# Nanobody variants against a KEOPS Pcc1-like subunit

The target is the Pcc1-like subunit of the KEOPS complex from Pyrobaculum.

Target sequence: MRELRSKIETPFDCKYINAVKPDDVDLPEGMEIAHQCVEGRWQIHITYKIKRPEDLLTLKNTIDEIIRALQVIERSIPQ

Starting nanobody, numbered sequentially along the chain: EVQLVESGGGLVQAGGSLRLFCAASGFIFSNYAMAWLRQAPGKRREWVALIKSSGSTKYAKSVKDRFTISRDNAKNTVSLQMNSLKPEDTAIYFCAKKDHFGPDYLFSWGQGTQVTVSS

Structure prediction before any mutation:
């Protein structure tokens, strides 16, 4: 069993964490997504335990979902 | 690439039944909650039913006890059994994958299948 860890350092203020928090979490077994506020900046940490090569597809799709959500937030911020 | 293909829609008289099907690909199906959404003419898309990866289900109040969502993880399919149909159920029905990240209303959905309930 291998554990993969990904860290996404977002350019957004920590106040945006609540814009993406679900009320009802349904993550696959072995996946954790954590939010941290480091020096006022929002970081996203993904931990996923890989049992088989196909599990990498689930990690990839989850990262793609994160990127899409961040793009929506970026477009919602006034200049 | 996530693909969701709905089928089984059609025209049915009020009080009748329909069963919708969704074929899913491009993701590990058993890792995701799945849902049916619908959009009636001139209205916003609304949530109808959800089935978690665990198999537990939730329904919108307007369809509870009339609709049943189910999944087959071996075939990568989701279905929606719709009984006691009303004209108010007329809509395009979308099969949807619940994203792991984002608010609870974020889904990826297919092109939809039309359901029309005549009085």
């Amino acid at each position: 069993m291998r554990e993969l860890r990904s860290k996404i350092e977002t350019p957004f203020d920590c106040k945006y964490i609540n814009a993406v928090k679900p009320d009802d979490v349904d993550l696959p077994e072995g996946m954790e997504i954590a939010h941290q506020c480091v020096e006022g900046r929002w970081q996203i940490h993904i931990t996923y335990k890989i049992k088989r090569p196909e599990d990498l597809l689930t990690l990839k799709n989850t990262i793609d979902e994160i990127i899409r959500a961040l793009q929506v937030i970026e477009r919602s911020i006034p200049q | 690439e996530v693909q969701l293909v709905e089928s089984g829609g059609g025209l049915v008289q009020a009080g009748g039944s329909l069963r919708l099907f969704c074929a899913a690909s491009g993701f590990i199906f058993s890792n995701y909650a799945m849902a049916w959404l619908r959009q009636a003419p001139g209205k916003r898309r609304e949530w109808v039913a959800l089935i978690k990866s665990s198999g537990s289900t939730k329904y919108a109040k307007s369809v509870k006890d009339r609709f049943t969502i189910s999944r087959d993880n071996a075939k990568n399919t989701v279905s929606l059994q719709m009984n006691s149909l009303k004209p108010e159920d007329t809509a395009i029905y979308f099969c949807a994958k619940k994203d792991h990240f984002g608010p609870d209303y974020l889904f990826s959905w297919g092109q939809g299948t039309q359901v029309t309930v005549s009085s």

All structures and binding effects here are computational predictions, not laboratory observations.

## Trial 1: Phe101Ile

We look at Phe101Ile, and the predicted call is reduced binding relative to the starting design, our reference. In the binder's CDR3 loop, Phe101 sits among target Val20, Ile33, His35, Ile44, Ile66 and Ala69, and its backbone hydrogen-bonds to target Glu65. Isoleucine yields no reliable bound arrangement. It is hydrophobic too, so this pocket probably needs the ring's size or shape. Phe101 stays.

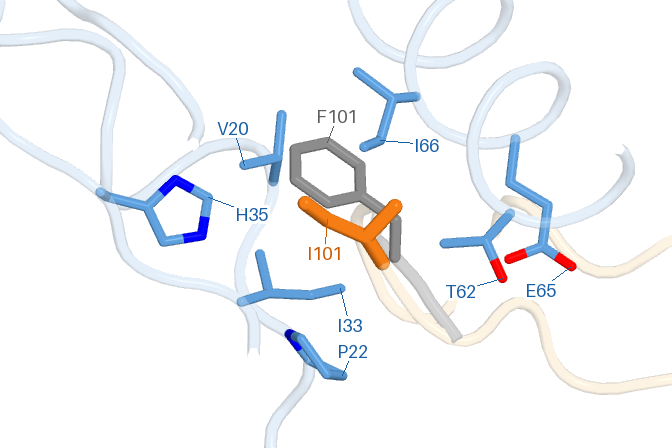
Phe101Ile, with the old side chain gray, the new one orange, and target residues including Val20, Ile33, His35 and Ile66 blue. In every panel, a dashed line is a polar contact in that particular model; the text follows the consensus of the predictions, so the two can differ.

## Trial 2: Tyr105Phe

Tyr105Phe appears to have little effect on predicted binding. Neither ring at this CDR3 position holds a lasting target contact, which may be why the hydroxyl is dispensable. Elsewhere, binder Leu106 meets target Ala69, binder Lys97 nears the like-charged target Arg68, and binder Phe101 loses its backbone hydrogen bond. The reference is unchanged.

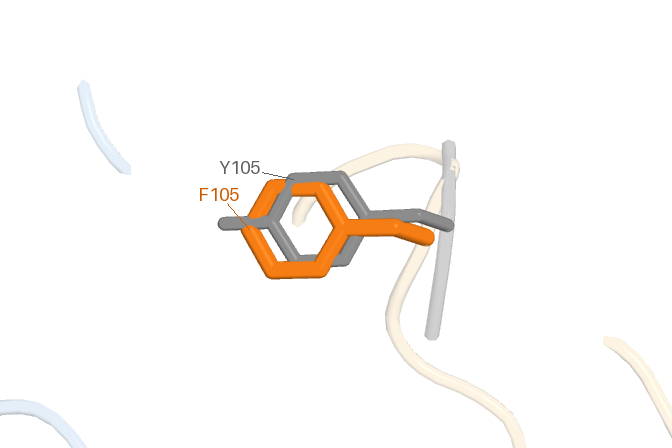
Tyr105Phe, with no target residue near enough to draw.

## Trial 3: Gly102Ala

The modelled grip of the Gly102Ala variant loosens. Gly102 in CDR3 only grazes target Val20, Lys21 and Pro22, yet the alanine variant cannot be placed with confidence. The loop may need a backbone shape that favors glycine, or lack room for a methyl group. We keep glycine.

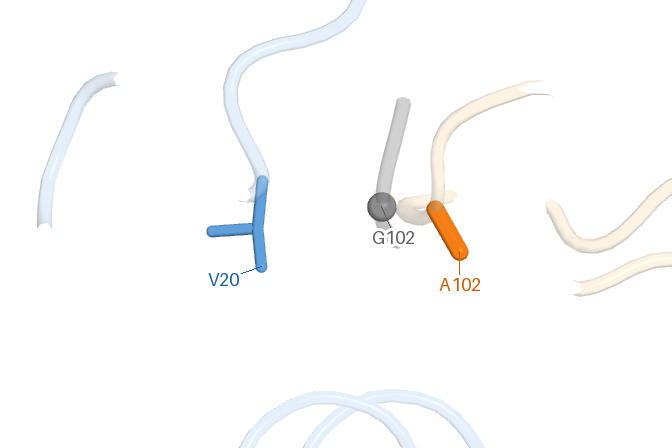
Gly102Ala beside target Val20.

## Trial 4: Pro103Tyr

Should Pro103Tyr be made, recognition of the target is expected to deteriorate. Pro103 in CDR3 rests against target Val20, whereas the tyrosine variant finds no dependable fit. A large ring with a polar tip may suit this spot poorly. The change is set aside.

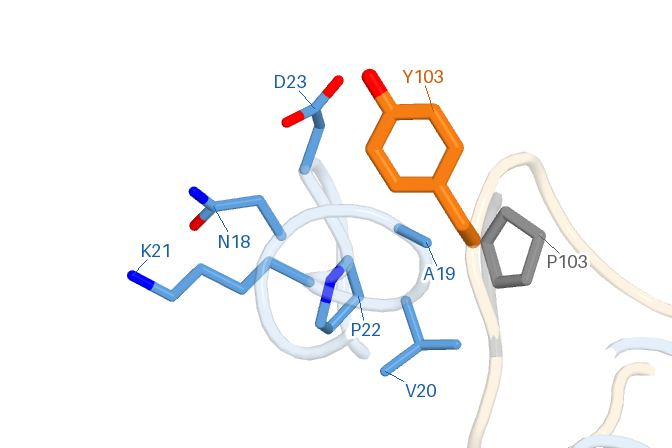
Pro103Tyr along the target stretch from Asn18 to Asp23.

## Trial 5: Gly102Asn

Following Gly102Asn, the complex is predicted to be less stable. Glycine's light touch on target Val20, Lys21 and Pro22 gives way to an uncertain binding mode. With both a methyl group and a polar amide faring poorly, the likely trouble is having a side chain here at all. Glycine stays.

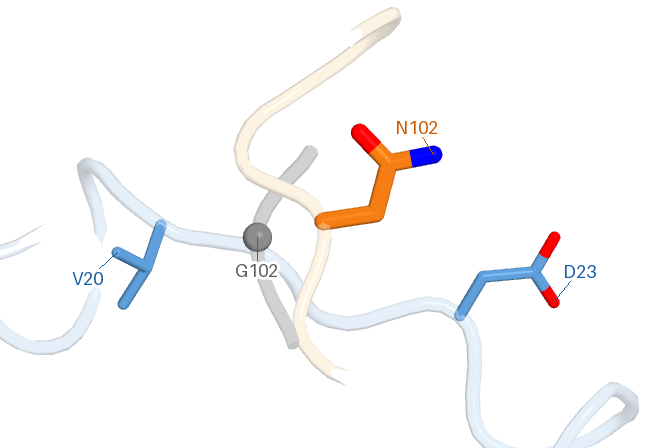
Gly102Asn near target Val20 and Asp23.

## Trial 6: Lys52His

We look at Lys52His, and the predicted call is roughly unchanged binding. Lys52 in CDR2 forms a salt bridge with target Asp24 and lies against target Asp26. Histidine instead hydrogen-bonds to Asp24. The backbone of binder Ala33 gains a hydrogen bond to Asp26, while that of binder Phe101 loses its bond to target Glu65. These exchanges plausibly cancel, and the reference keeps lysine.

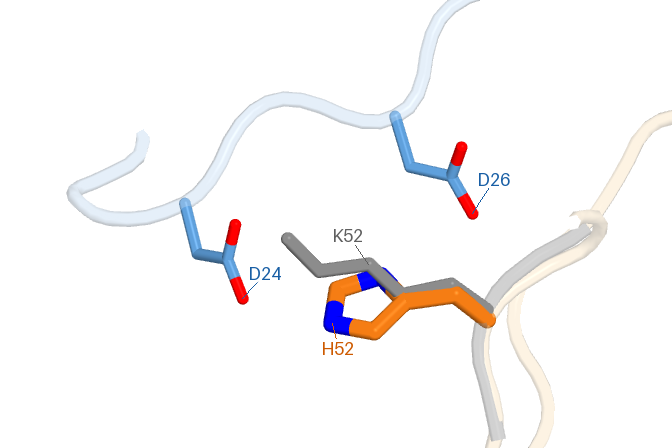
Lys52His beside target Asp24 and Asp26.

## Trial 7: Tyr32Phe

Tyr32Phe appears to impair predicted binding. Tyr32 in CDR1 brushes target Thr58, Asn61, Thr62 and Glu65, and without its hydroxyl no convincing complex emerges. These polar neighbors may favor a hydrogen-bonding group, though such faint contacts do not establish the cause. Tyrosine is retained.

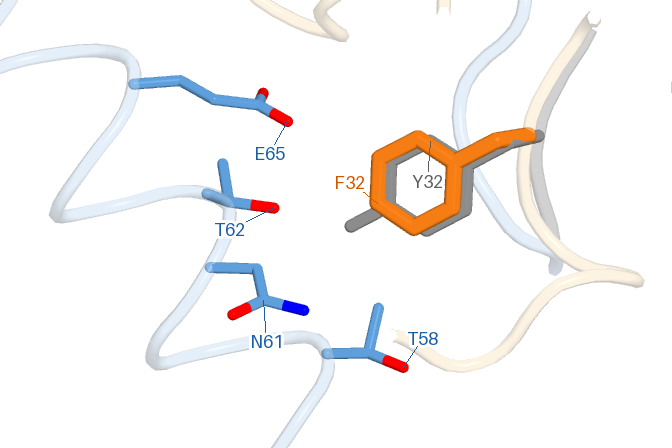
Tyr32Phe facing target Thr58, Asn61, Thr62 and Glu65.

## Trial 8: Phe27Asp

The computed grip of the Phe27Asp variant loosens. Phe27 in CDR1 makes only glancing contact with target Leu57 and Asn61, but aspartate leaves the binder's placement unresolved. An aromatic residue here often supports the fold of CDR1, which a small charged group could disturb. The reference stands.

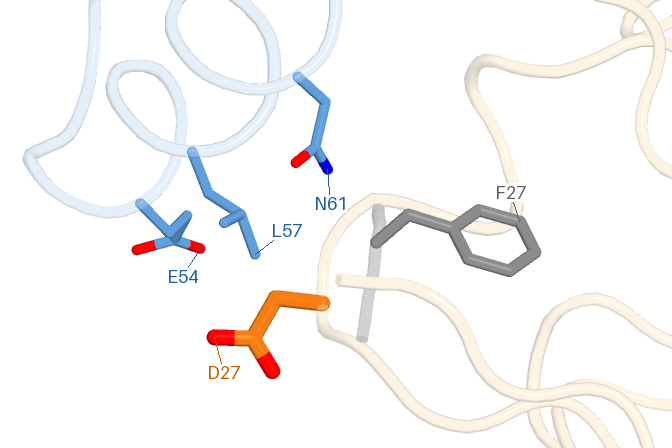
Phe27Asp laid onto the reference pose, near target Glu54, Leu57 and Asn61.

## Trial 9: Ile28Tyr

Should Ile28Tyr be made, recognition is predicted to improve greatly. Ile28 in CDR1 leans on target Leu57, whereas tyrosine lies against target Arg52 and Glu54. Its long, polar-tipped ring probably suits that charged surface.

Its neighbors gain hydrogen bonds, binder Asn31 to target Tyr48 and binder Tyr32 to target Glu65. Together these gains seem to outweigh losing the backbone bond of binder Phe101 and the contact of binder Asp104 with target Pro22. This variant becomes the reference.

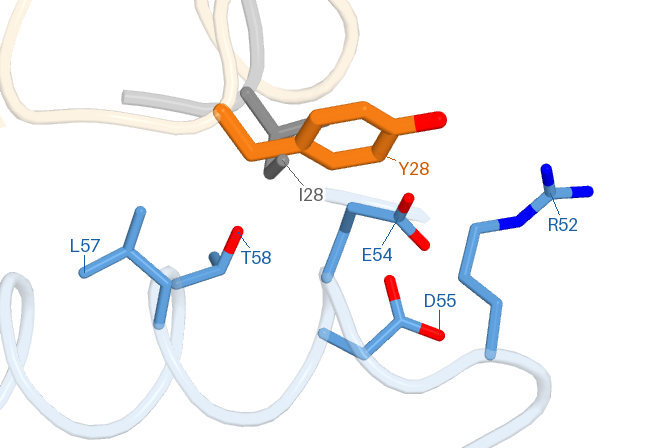
Ile28Tyr among target Arg52, Glu54, Asp55, Leu57 and Thr58.

## Trial 10: Lys98Arg

Following Lys98Arg, the modelled complex is more stable. Lys98 in CDR3 hydrogen-bonds to the backbone of target Asp24, while arginine merely skims target Asp24 and Asp26. Its broadly spread positive charge may suit this acidic loop, but the contacts do not explain the gain. Arg98 joins Tyr28 in the reference.

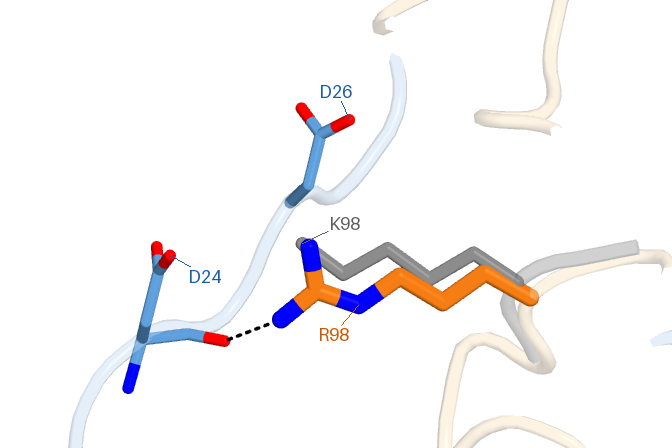
Lys98Arg near target Asp24 and Asp26.

## Trial 11: Pro103Leu

We look at Pro103Leu, and the predicted call is enhanced binding. In the current reference, binder Pro103 scarcely reaches target Ala19, Val20 and Ala69. Leucine settles against them and extends to target Val72 and Ile73, although binder Tyr32 stops packing against target Glu65. A branched aliphatic side chain likely covers this hydrophobic patch better than compact proline or the bulkier tyrosine tried earlier. Leu103 is carried forward.

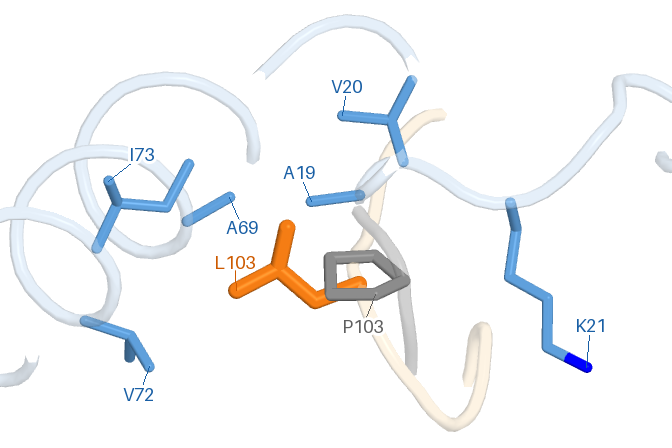
Pro103Leu with target residues including Ala19, Val20, Ala69, Val72 and Ile73.

## Trial 12: Tyr28Thr

Tyr28Thr appears to impair predicted binding severely. Binder Tyr28 lies against target Arg52 and Glu54 and, in this reference, also hydrogen-bonds to Arg52. Threonine gives no trustworthy complex. Despite its hydroxyl, it is short and branched like the original isoleucine, suggesting that reach and ring surface matter here. Tyr28 stays.

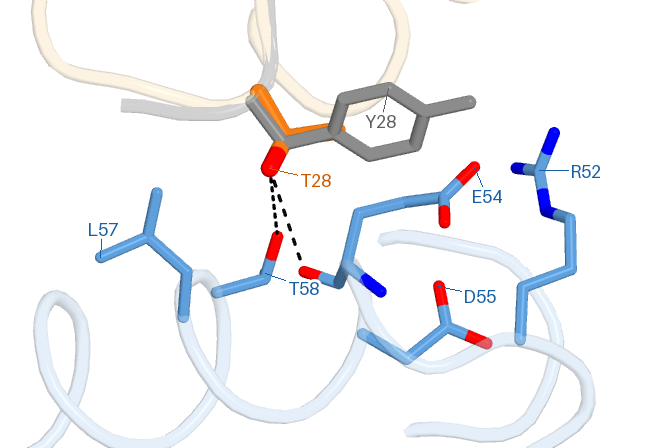
Tyr28Thr among target Arg52, Glu54, Asp55, Leu57 and Thr58.

## Trial 13: Leu103His

The predicted grip of the Leu103His variant loosens. At binder position 103, histidine keeps contact with target Ala19 but gives up Val20, Ala69, Val72 and Ile73. Elsewhere, binder Tyr32 regains its packing against target Glu65, the backbones of binder Gly102 and target Val20 hydrogen-bond, and binder Ser108 bonds to target Arg68. These additions apparently cannot repay the lost hydrophobic contact, so leucine remains.

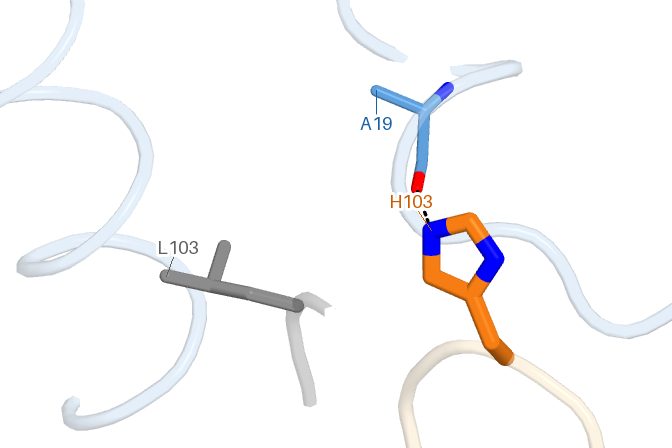
Leu103His beside target Ala19, with the reference binder laid onto the new pose.

## Trial 14: Leu106Glu

Should Leu106Glu be made, recognition is expected to deteriorate. Leu106 in CDR3 rests on target Lys21. Glutamate could in principle pair with that lysine, but it makes no persistent target contact, and binder Leu103 slips off target Val20. Leucine probably uses the lysine's hydrocarbon stem, a reminder that a charged residue also offers nonpolar surface. We keep Leu106.

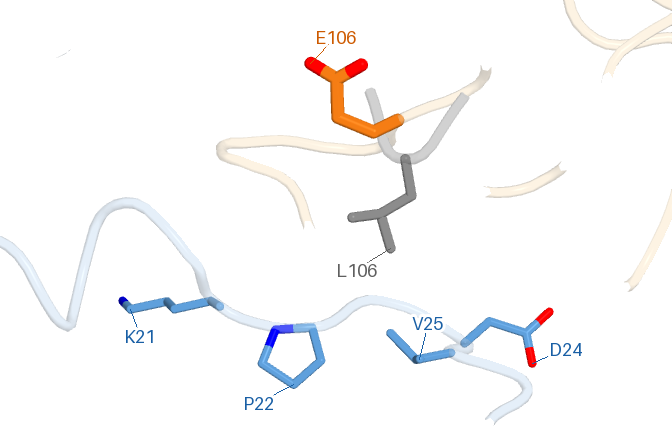
Leu106Glu near target Lys21, Pro22, Asp24 and Val25.

## Trial 15: Asn31Ile

Following Asn31Ile, the complex is predicted to be far less stable. Asn31 in CDR1 nestles against target Pro28 and Thr58 and hydrogen-bonds to target Tyr48, Asp55 and Thr58. The isoleucine variant has no well-defined bound position. Its side chain is similar in size but cannot hydrogen-bond, so it likely leaves those polar partners unsatisfied. Asn31 is retained.

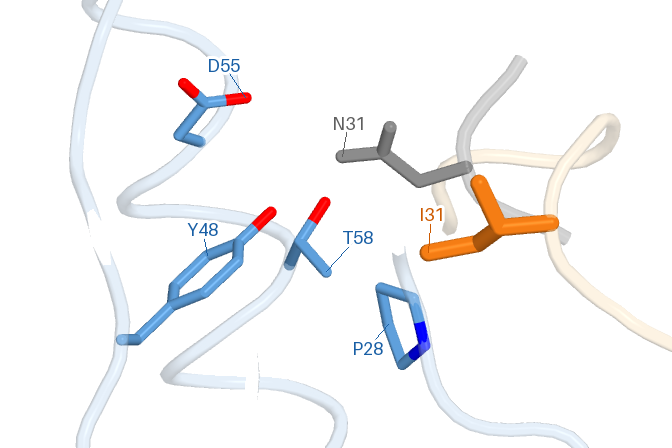
Asn31Ile among target Pro28, Tyr48, Asp55 and Thr58.

## Trial 16: Phe27Ser

We look at Phe27Ser, and the predicted call is sharply reduced binding. Binder Phe27 still only brushes target Leu57 and Asn61, yet serine leaves the docking uncertain. Since neutral serine and charged aspartate both do harm, the shared cause is probably loss of the ring and its support for CDR1. The reference is unchanged.

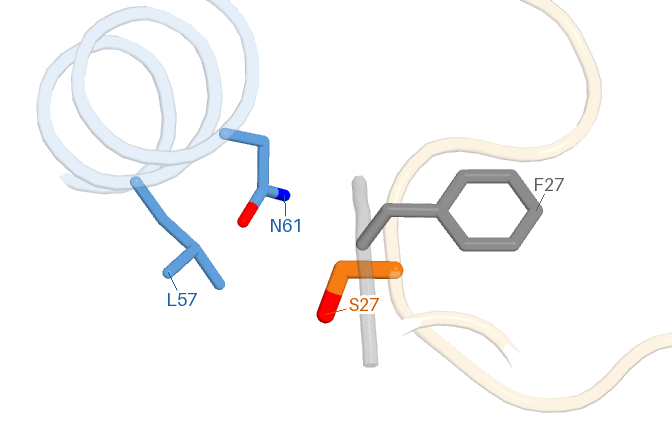
Phe27Ser near target Leu57 and Asn61.

## The resulting design

The best design is Ile28Tyr + Lys98Arg + Pro103Leu, which is predicted to bind far better than the start.

Final sequence: EVQLVESGGGLVQAGGSLRLFCAASGFYFSNYAMAWLRQAPGKRREWVALIKSSGSTKYAKSVKDRFTISRDNAKNTVSLQMNSLKPEDTAIYFCAKRDHFGLDYLFSWGQGTQVTVSS

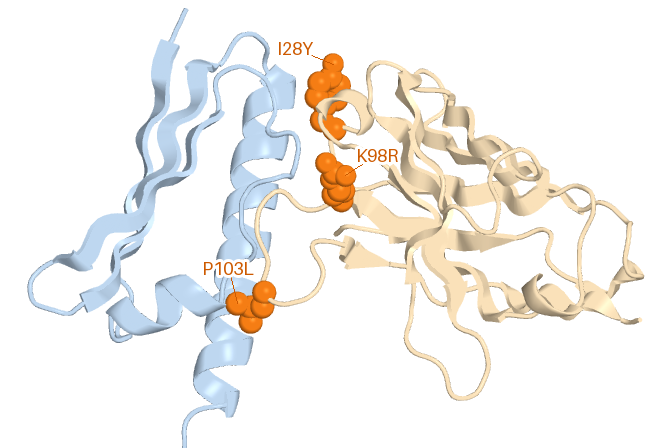
The whole final complex, with the target pale blue, the binder pale orange, and the side chains of Ile28Tyr + Lys98Arg + Pro103Leu as orange spheres.

## What this target wants from a binder

In CDR3, the predictions favor well-fitted hydrophobic side chains: aromatic Phe101 in the pocket around target Ile33, Ile44 and Ile66, aliphatic Leu103 on the patch around target Val20 and Val72, and Leu106 against target Lys21. They also prefer glycine at binder position 102 and, for unclear reasons, arginine at 98. Binder His100 bonds to target Thr62 and binder Lys97 pairs with target Glu65, though no trial tests either.

In CDR1, they favor side chains that both pack and hydrogen-bond: Tyr28 at target Arg52, and Asn31 among target Tyr48, Asp55 and Thr58. Binder Tyr32 adds a hydrogen bond to target Glu65. Elsewhere in the binder, histidine at 52 and phenylalanine at 105 are tolerated without clear benefit.

The predictions argue against short side chains at binder position 28, isoleucine at 101, polar rings at 103, glutamate at 106, and removing the hydrogen-bonding groups at 31 or 32. They also favor leaving binder Phe27 and Gly102 alone, since a residue with little side-chain contact may still hold a binding loop in shape.